Scientist: How can a small protein cover a greasy patch ringed by charges? The site lies on a DUF5678 domain-containing protein from Chloroflexota, and we start from an 85-residue minibinder.

Target: MNTAAKSTDLREDAQLVIDVLSEKENIQLDYSADSVSWLDAYIEEHRAQLDEREKSLLQEKFGAFFGESIRHNYGGRWVKVNSDRWMIVFDEERQMSPFEIIGEHLDHHIELTEVFEHLPDYIHARRN

Starting binder: SKKTMEEIKELVKERLDEILDNDDSDEEVIKKLDKLADEVEELMEESEESESKANDLLFQIAILKPAIGYEPKKEAIERFKKYLN

Co-folded model of the target and the binder:
């Protein structure tokens, strides 16, 4: 996954997902939990028809959308942790990769909506 | 010769119009979209256009494929062409 782009490029990728899929599916996507749930179902429905190039493209765009949805609902910020990797960082010890989570869901079923809804538990968990 | 992003987008529109002008089955349309994605990828690699722009265009083609068979191809393709501009 090429992540050399600026954080504004990641936000533009997320907006592209909204624009393209809202137009295509005649719905209004936004950064809500309902839209994340819709994306969860979309990936489940179409995974079997995607080749590896398509999975890589969708991971890049859907990962940006998922990360923006997290940022809008739970906070955090995009941080480039090395030359090619972007993470959502909540604090010094709590970060996550929306691209890895989306990539896993593109490869096989995970409970994407559950991951999203339970992020506050992870973000606010006491350190050990 | 190397193509600009505008020339590549025009070629995509031309290929989509050819698909609309034929009575191809859904399976044949999907194969043509796969060939179109291959062609775009090759043209973008030869171009001086950014990888980000190439990925945006390829993503849009990738999203068009699942629509084939779910709605009339004319509606799906015309909507895609409208957004491409």
């Amino acid at each position: 996954m090429n992540t050399a782009a600026k954080s504004t490029d990641l936000r533009e990728d997320a907006q592209l997902v909204i624009d393209v899929l809202s137009e295509k599916e005649n719905i209004q996507l936004d950064y809500s939990a309902d839209s994340v749930s819709w994306l969860d179902a979309y990936i489940e429905e179409h995974r079997a028809q995607l080749d590896e190039r398509e999975k890589s493209l969708l991971q890049e765009k859907f990962g940006a959308f998922f990360g923006e949805s997290i940022r809008h609902n739970y906070g955090g910020r995009w941080v480039k942790v090395n030359s090619d990797r972007w993470m959502i960082v909540f604090d010094e010890e709590r970060q996550m990769s929306p691209f890895e989570i989306i990539g896993e869901h593109l490869d096989h079923h995970i409970e994407l909506t559950e991951v999203f809804e339970h992020l506050p538990d992870y973000i606010h968990a006491r350190r050990n | 010769s190397k193509k600009t992003m505008e020339e590549i987008k025009e070629l995509v529109k031309e290929r989509l119009d050819e698909i609309l002008d034929n009575d191809d089955s859904d399976e044949e349309v999907i194969k043509k979209l796969d060939k179109l994605a291959d062609e775009v990828e090759e043209l973008m690699e030869e171009s001086e256009e950014s990888e980000s722009k190439a990925n945006d265009l390829l993503f849009q083609i990738a999203i068009l494929k699942p629509a084939i068979g779910y709605e009339p191809k004319k509606e799906a393709i015309e909507r895609f062409k409208k957004y491409l501009n």

Colleague: It has to bury hydrocarbon while leaving charged groups with water or a partner. The binder's third helix lies across the patch, flanked by its second and fourth. All structures and binding effects here are computed, not measured.

Scientist: Each candidate builds on the best design so far. What about Ala37 to Lys, in the binder's second helix?

Colleague: It is predicted to bind more weakly. Ala37 only grazes the target's Arg53, whereas lysine forms salt bridges with the target's Asp51 and Glu54. Exposed ion pairs may not repay the cost of immobilizing a flexible side chain.

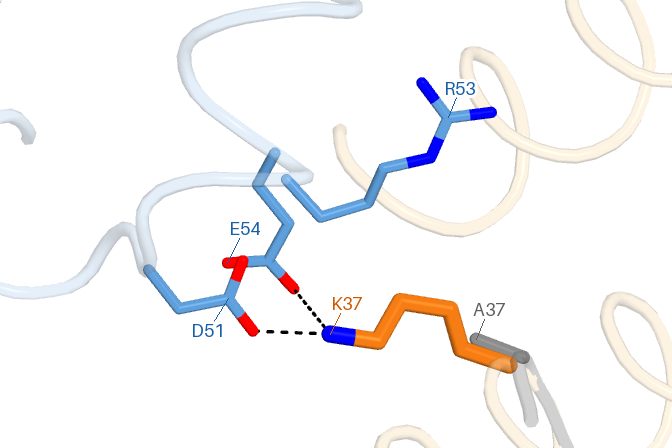
Ala37 to Lys beside target Asp51, Arg53 and Glu54, with the old side chain gray, the new one orange and target residues blue. Dashes in these pictures mark polar contacts in a single prediction; the text follows the consensus of the predictions, so the two can differ.

Scientist: And Glu51 to Val with Asn55 to Ala, in the third helix?

Colleague: The calculation disfavors the pair. Binder position 51 has no steady contact either way. Alanine gives up Asn55's packing against target Leu57 and Glu60 and its hydrogen bond to Glu60, a plausible but unisolated cause.

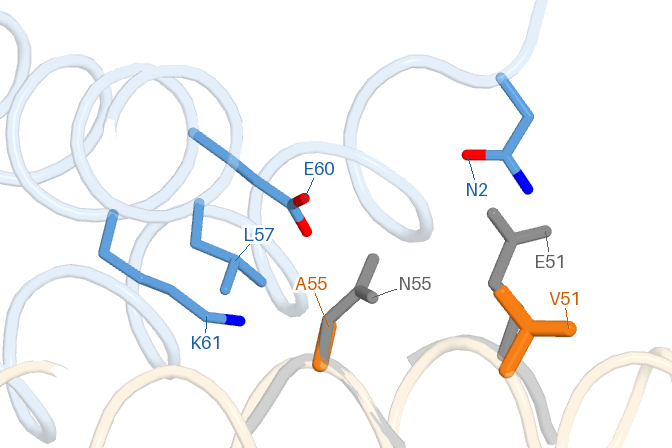
Asn55 to Ala and Glu51 to Val, with target Asn2, Leu57, Glu60 and Lys61.

Scientist: Arg79 to His, in the fourth helix?

Colleague: Predicted binding is essentially unchanged. Arginine packs and makes backbone hydrogen bonds at target Glu23 and Lys24; histidine keeps only the Glu23 contacts. A new salt bridge from binder Lys82 to Glu23 may compensate. Arg79 stays.

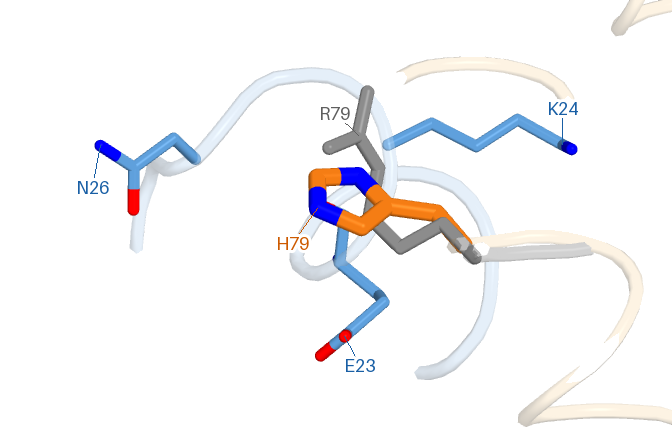
Arg79 to His near target Glu23, Lys24 and Asn26.

Scientist: Phe59 to Met, in the third helix?

Colleague: That is strongly disfavored by the calculation. Phe59 nestles among the target's Leu16, Val17, Leu58, Lys61 and Phe62, while the methionine version cannot be placed reliably. A flexible chain probably cannot fill that pocket as a flat ring does.

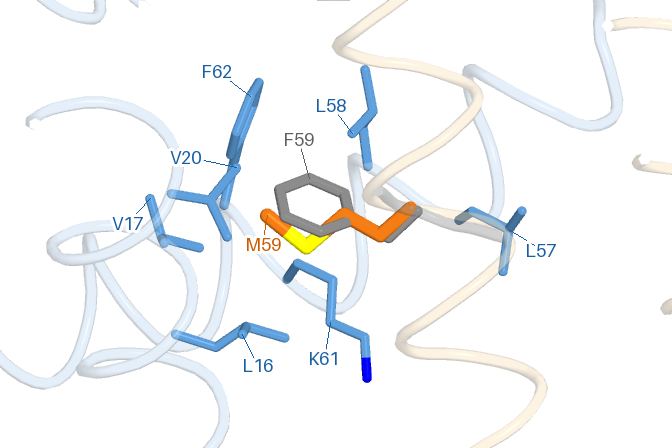
Phe59 to Met among target Leu16, Val17, Val20, Leu57, Leu58, Lys61 and Phe62.

Scientist: Glu41 to Lys in the second helix, plus Ile63 to Glu in the third?

Colleague: This candidate is predicted to bind more weakly. Lys41 forfeits a salt bridge to target Arg53. Glu63 pairs with target Lys24 and hydrogen bonds to Tyr42, but brings charge against Val20 and Leu21, where isoleucine offered hydrocarbon. Either edit could be responsible.

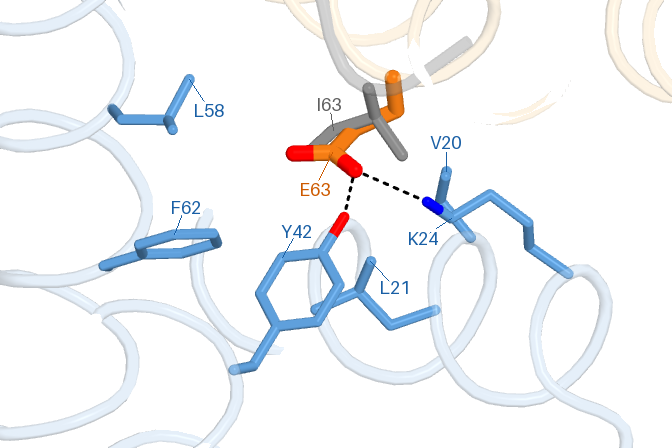
Ile63 to Glu with target Val20, Leu21, Lys24, Tyr42, Leu58 and Phe62.

Scientist: What does Ala62 to Leu do in the third helix?

Colleague: Predicted binding becomes much weaker. Alanine touches target Glu54, and leucine also reaches Leu57 and Leu58. The added contacts alone don't explain the loss; perhaps the bulk keeps the helix from seating properly.

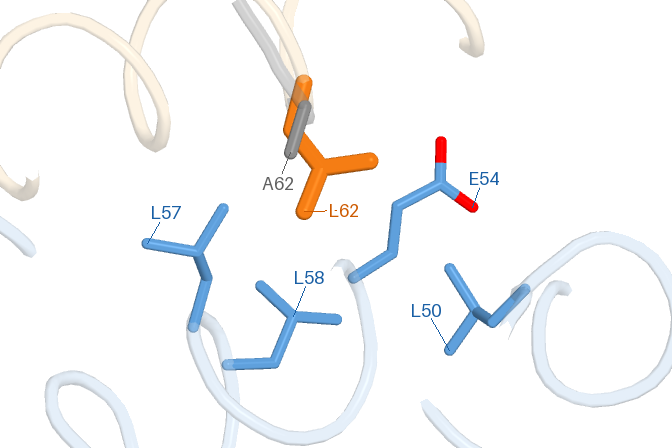
Ala62 to Leu against target Leu50, Glu54, Leu57 and Leu58.

Scientist: On the same helix, Leu58 to Phe with Ile63 to Leu?

Colleague: The calculation heavily disfavors them. Binder Phe58 still rests against target Leu57. Leu63 keeps target Val20 and Leu21 but trades Lys24 for Tyr42 and Leu58. Both edits preserve hydrophobicity, so shape may matter, though neither can be singled out.

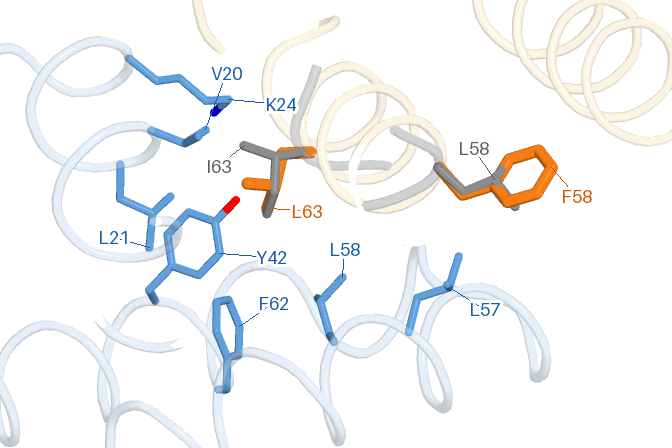
Ile63 to Leu and Leu58 to Phe, with target Val20, Leu21, Lys24, Tyr42, Leu57, Leu58 and Phe62.

Scientist: Back in the second helix, Ala37 to Asp?

Colleague: It is predicted to bind more weakly. Where alanine brushed target Arg53, aspartate sits near the like charge of Glu54. Since lysine also lost ground, this position may simply suit a small, neutral residue.

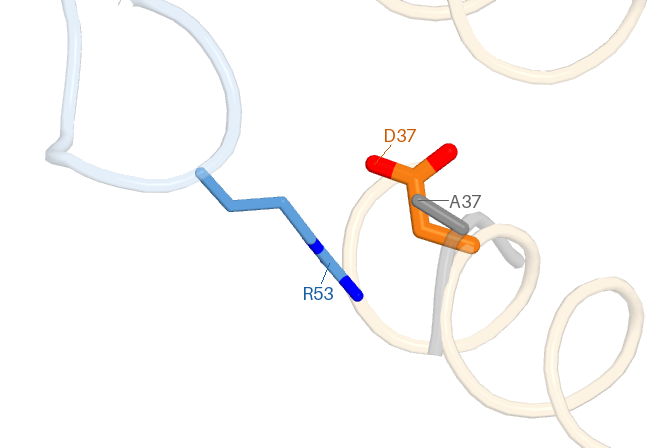
Ala37 to Asp near target Arg53.

Scientist: Ala67 to Gly, late in the third helix?

Colleague: This is predicted to bind much more tightly. Alanine hardly reaches target Lys24, while glycine's backbone hydrogen bonds to target Gln49. Binder Pro66 gains a backbone hydrogen bond to Lys24, and Phe59 adds target Val20. Removing the methyl group may let the helix settle better. This becomes the best design so far.

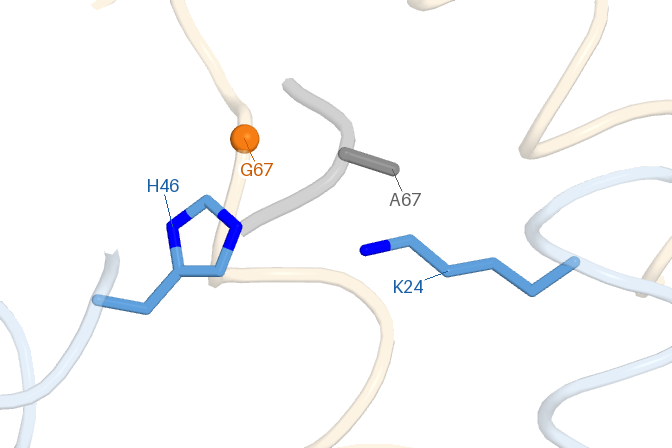
Ala67 to Gly with target Lys24 and His46.

Scientist: With Gly67 in place, Gln60 to Met and Lys65 to Arg, on that helix?

Colleague: Together they are disfavored by the calculation. Methionine loosens Gln60's contact with target Val20. Arginine keeps lysine's salt bridge to target Glu54 and adds a hydrogen bond to Gln49's backbone, but binder Pro66 loses its bond to target Lys24. The losses may outweigh the gain.

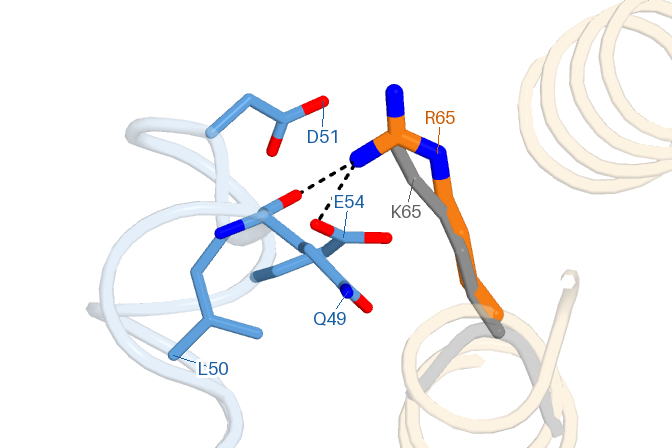
Lys65 to Arg beside target Gln49, Leu50, Asp51 and Glu54.

Scientist: Pro66 to Leu in the third helix, with Tyr83 to Phe in the fourth?

Colleague: The pair is predicted to bind more tightly. Leucine retains proline's packing against target Tyr42 and His46 and reaches Leu50, although the backbone bond to Lys24 goes. Phe83, like tyrosine, covers target Asp19, Val20 and Glu23. Better hydrophobic burial is plausible, but the credit cannot be divided. Both edits join Gly67 in the best design so far.

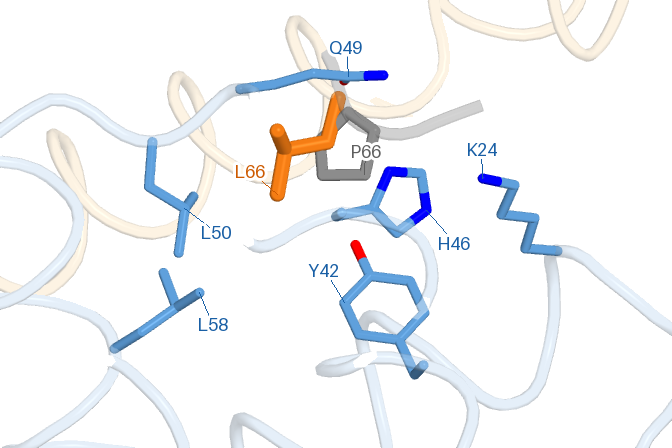
Pro66 to Leu with target Lys24, Tyr42, His46, Gln49, Leu50 and Leu58.

Scientist: Glu71 to Gln, in the loop after the third helix?

Colleague: The calculation is indifferent. Glutamate only skims target Lys24. Glutamine hydrogen bonds to that residue's backbone, while binder Arg79 stops packing against it. The edit is not kept.

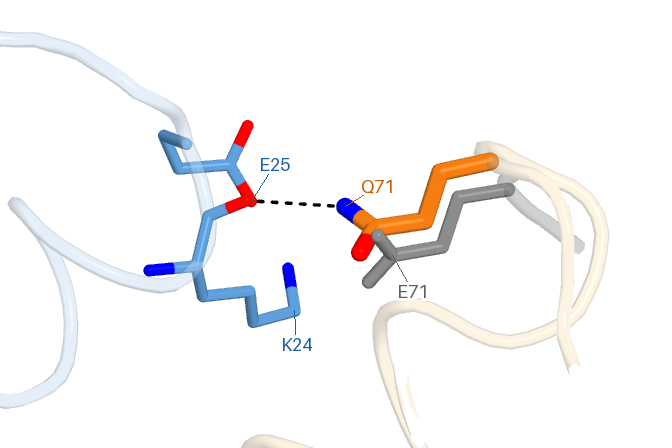
Glu71 to Gln near target Lys24 and Glu25.

Scientist: And Glu71 to Ala?

Colleague: Predicted binding stays about level, so Glu71 remains. Alanine makes no lasting contact, and binder Arg79 shifts from target Lys24 to pair with Glu23. With all three side chains performing alike, position 71 seems peripheral.

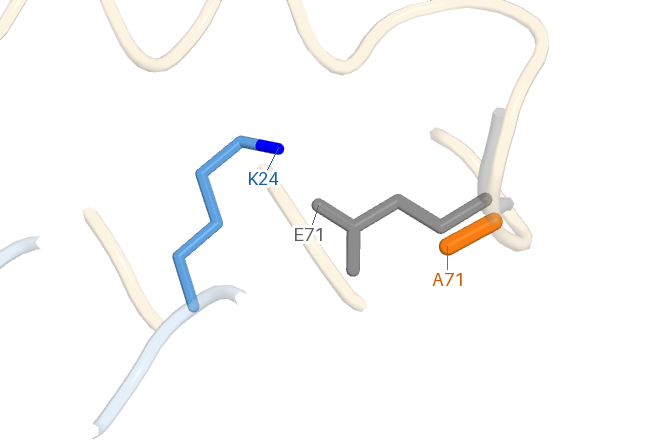
Glu71 to Ala near target Lys24.

Scientist: Asn55 to Phe with Gln60 to Met, in the third helix?

Colleague: They are neither favored nor disfavored, and are not carried forward. Phe55 preserves packing against target Leu57 and Glu60 without asparagine's hydrogen bond, and Met60 covers target Val20 as glutamine did. Covering the surface may suffice at position 55.

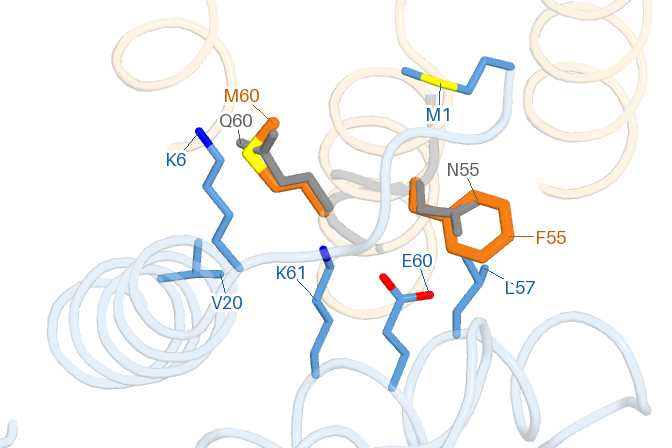
Asn55 to Phe and Gln60 to Met, with target Met1, Lys6, Val20, Leu57, Glu60 and Lys61.

Scientist: On that helix again, Phe59 to Tyr with Lys65 to Glu?

Colleague: This candidate is predicted to bind far more weakly, and no dependable arrangement emerges. Tyrosine would push a hydroxyl into Phe59's greasy pocket, and glutamate would turn Lys65's attraction to target Glu54 into repulsion. Either could do the damage.

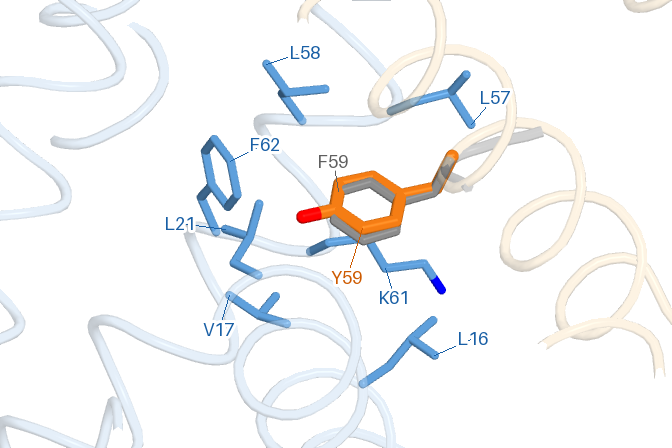
Phe59 to Tyr, laid onto the earlier design's pose, among target Leu16, Val17, Leu21, Leu57, Leu58, Lys61 and Phe62.

Scientist: Tyr70 to Val in the loop, with Arg79 to Asn in the fourth helix?

Colleague: There is no appreciable predicted change, and neither is kept. Valine gives up tyrosine's hydrogen bond to target Glu45 and its packing against Glu45 and His46. Asn79 lets go of target Glu23 and Lys24. These rim contacts apparently contribute little.

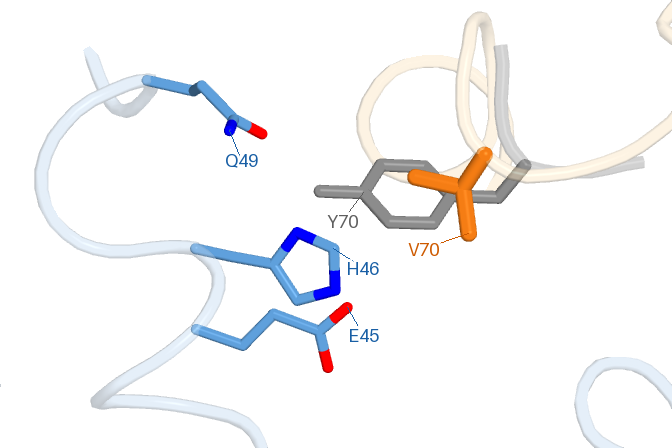
Tyr70 to Val near target Glu45, His46 and Gln49.

Scientist: Which design comes out best overall?

Colleague: The one carrying Ala67 to Gly, Pro66 to Leu and Tyr83 to Phe. Its interface is modelled with confidence, and it is predicted to bind much more tightly than the start.

Final binder: SKKTMEEIKELVKERLDEILDNDDSDEEVIKKLDKLADEVEELMEESEESESKANDLLFQIAILKLGIGYEPKKEAIERFKKFLN

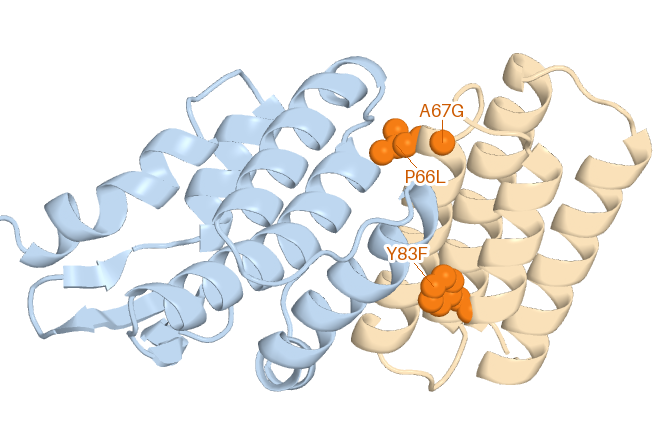
The whole final complex, with the target pale blue, the binder pale orange and side chains that differ from the start as orange spheres.

Scientist: So what does this target want from a binder?

Colleague: The predictions favor a closely fitted third helix: phenylalanine at binder position 59 in the hydrophobic pocket, small alanine at 62 and glycine at 67. Leu66, reaching target Leu50, and Phe83, over target Val20, are favored as a pair. Binder Leu58 and Ile63 look worth keeping, as do Glu41 and Lys65, which face opposite charges, though those four were changed only alongside other edits. Binder positions 70, 71 and 79 appear tolerant. The calculation argues against charge at 37, bulk at 62, replacing the ring at 59 with a flexible chain, and assuming that more contacts mean a better fit.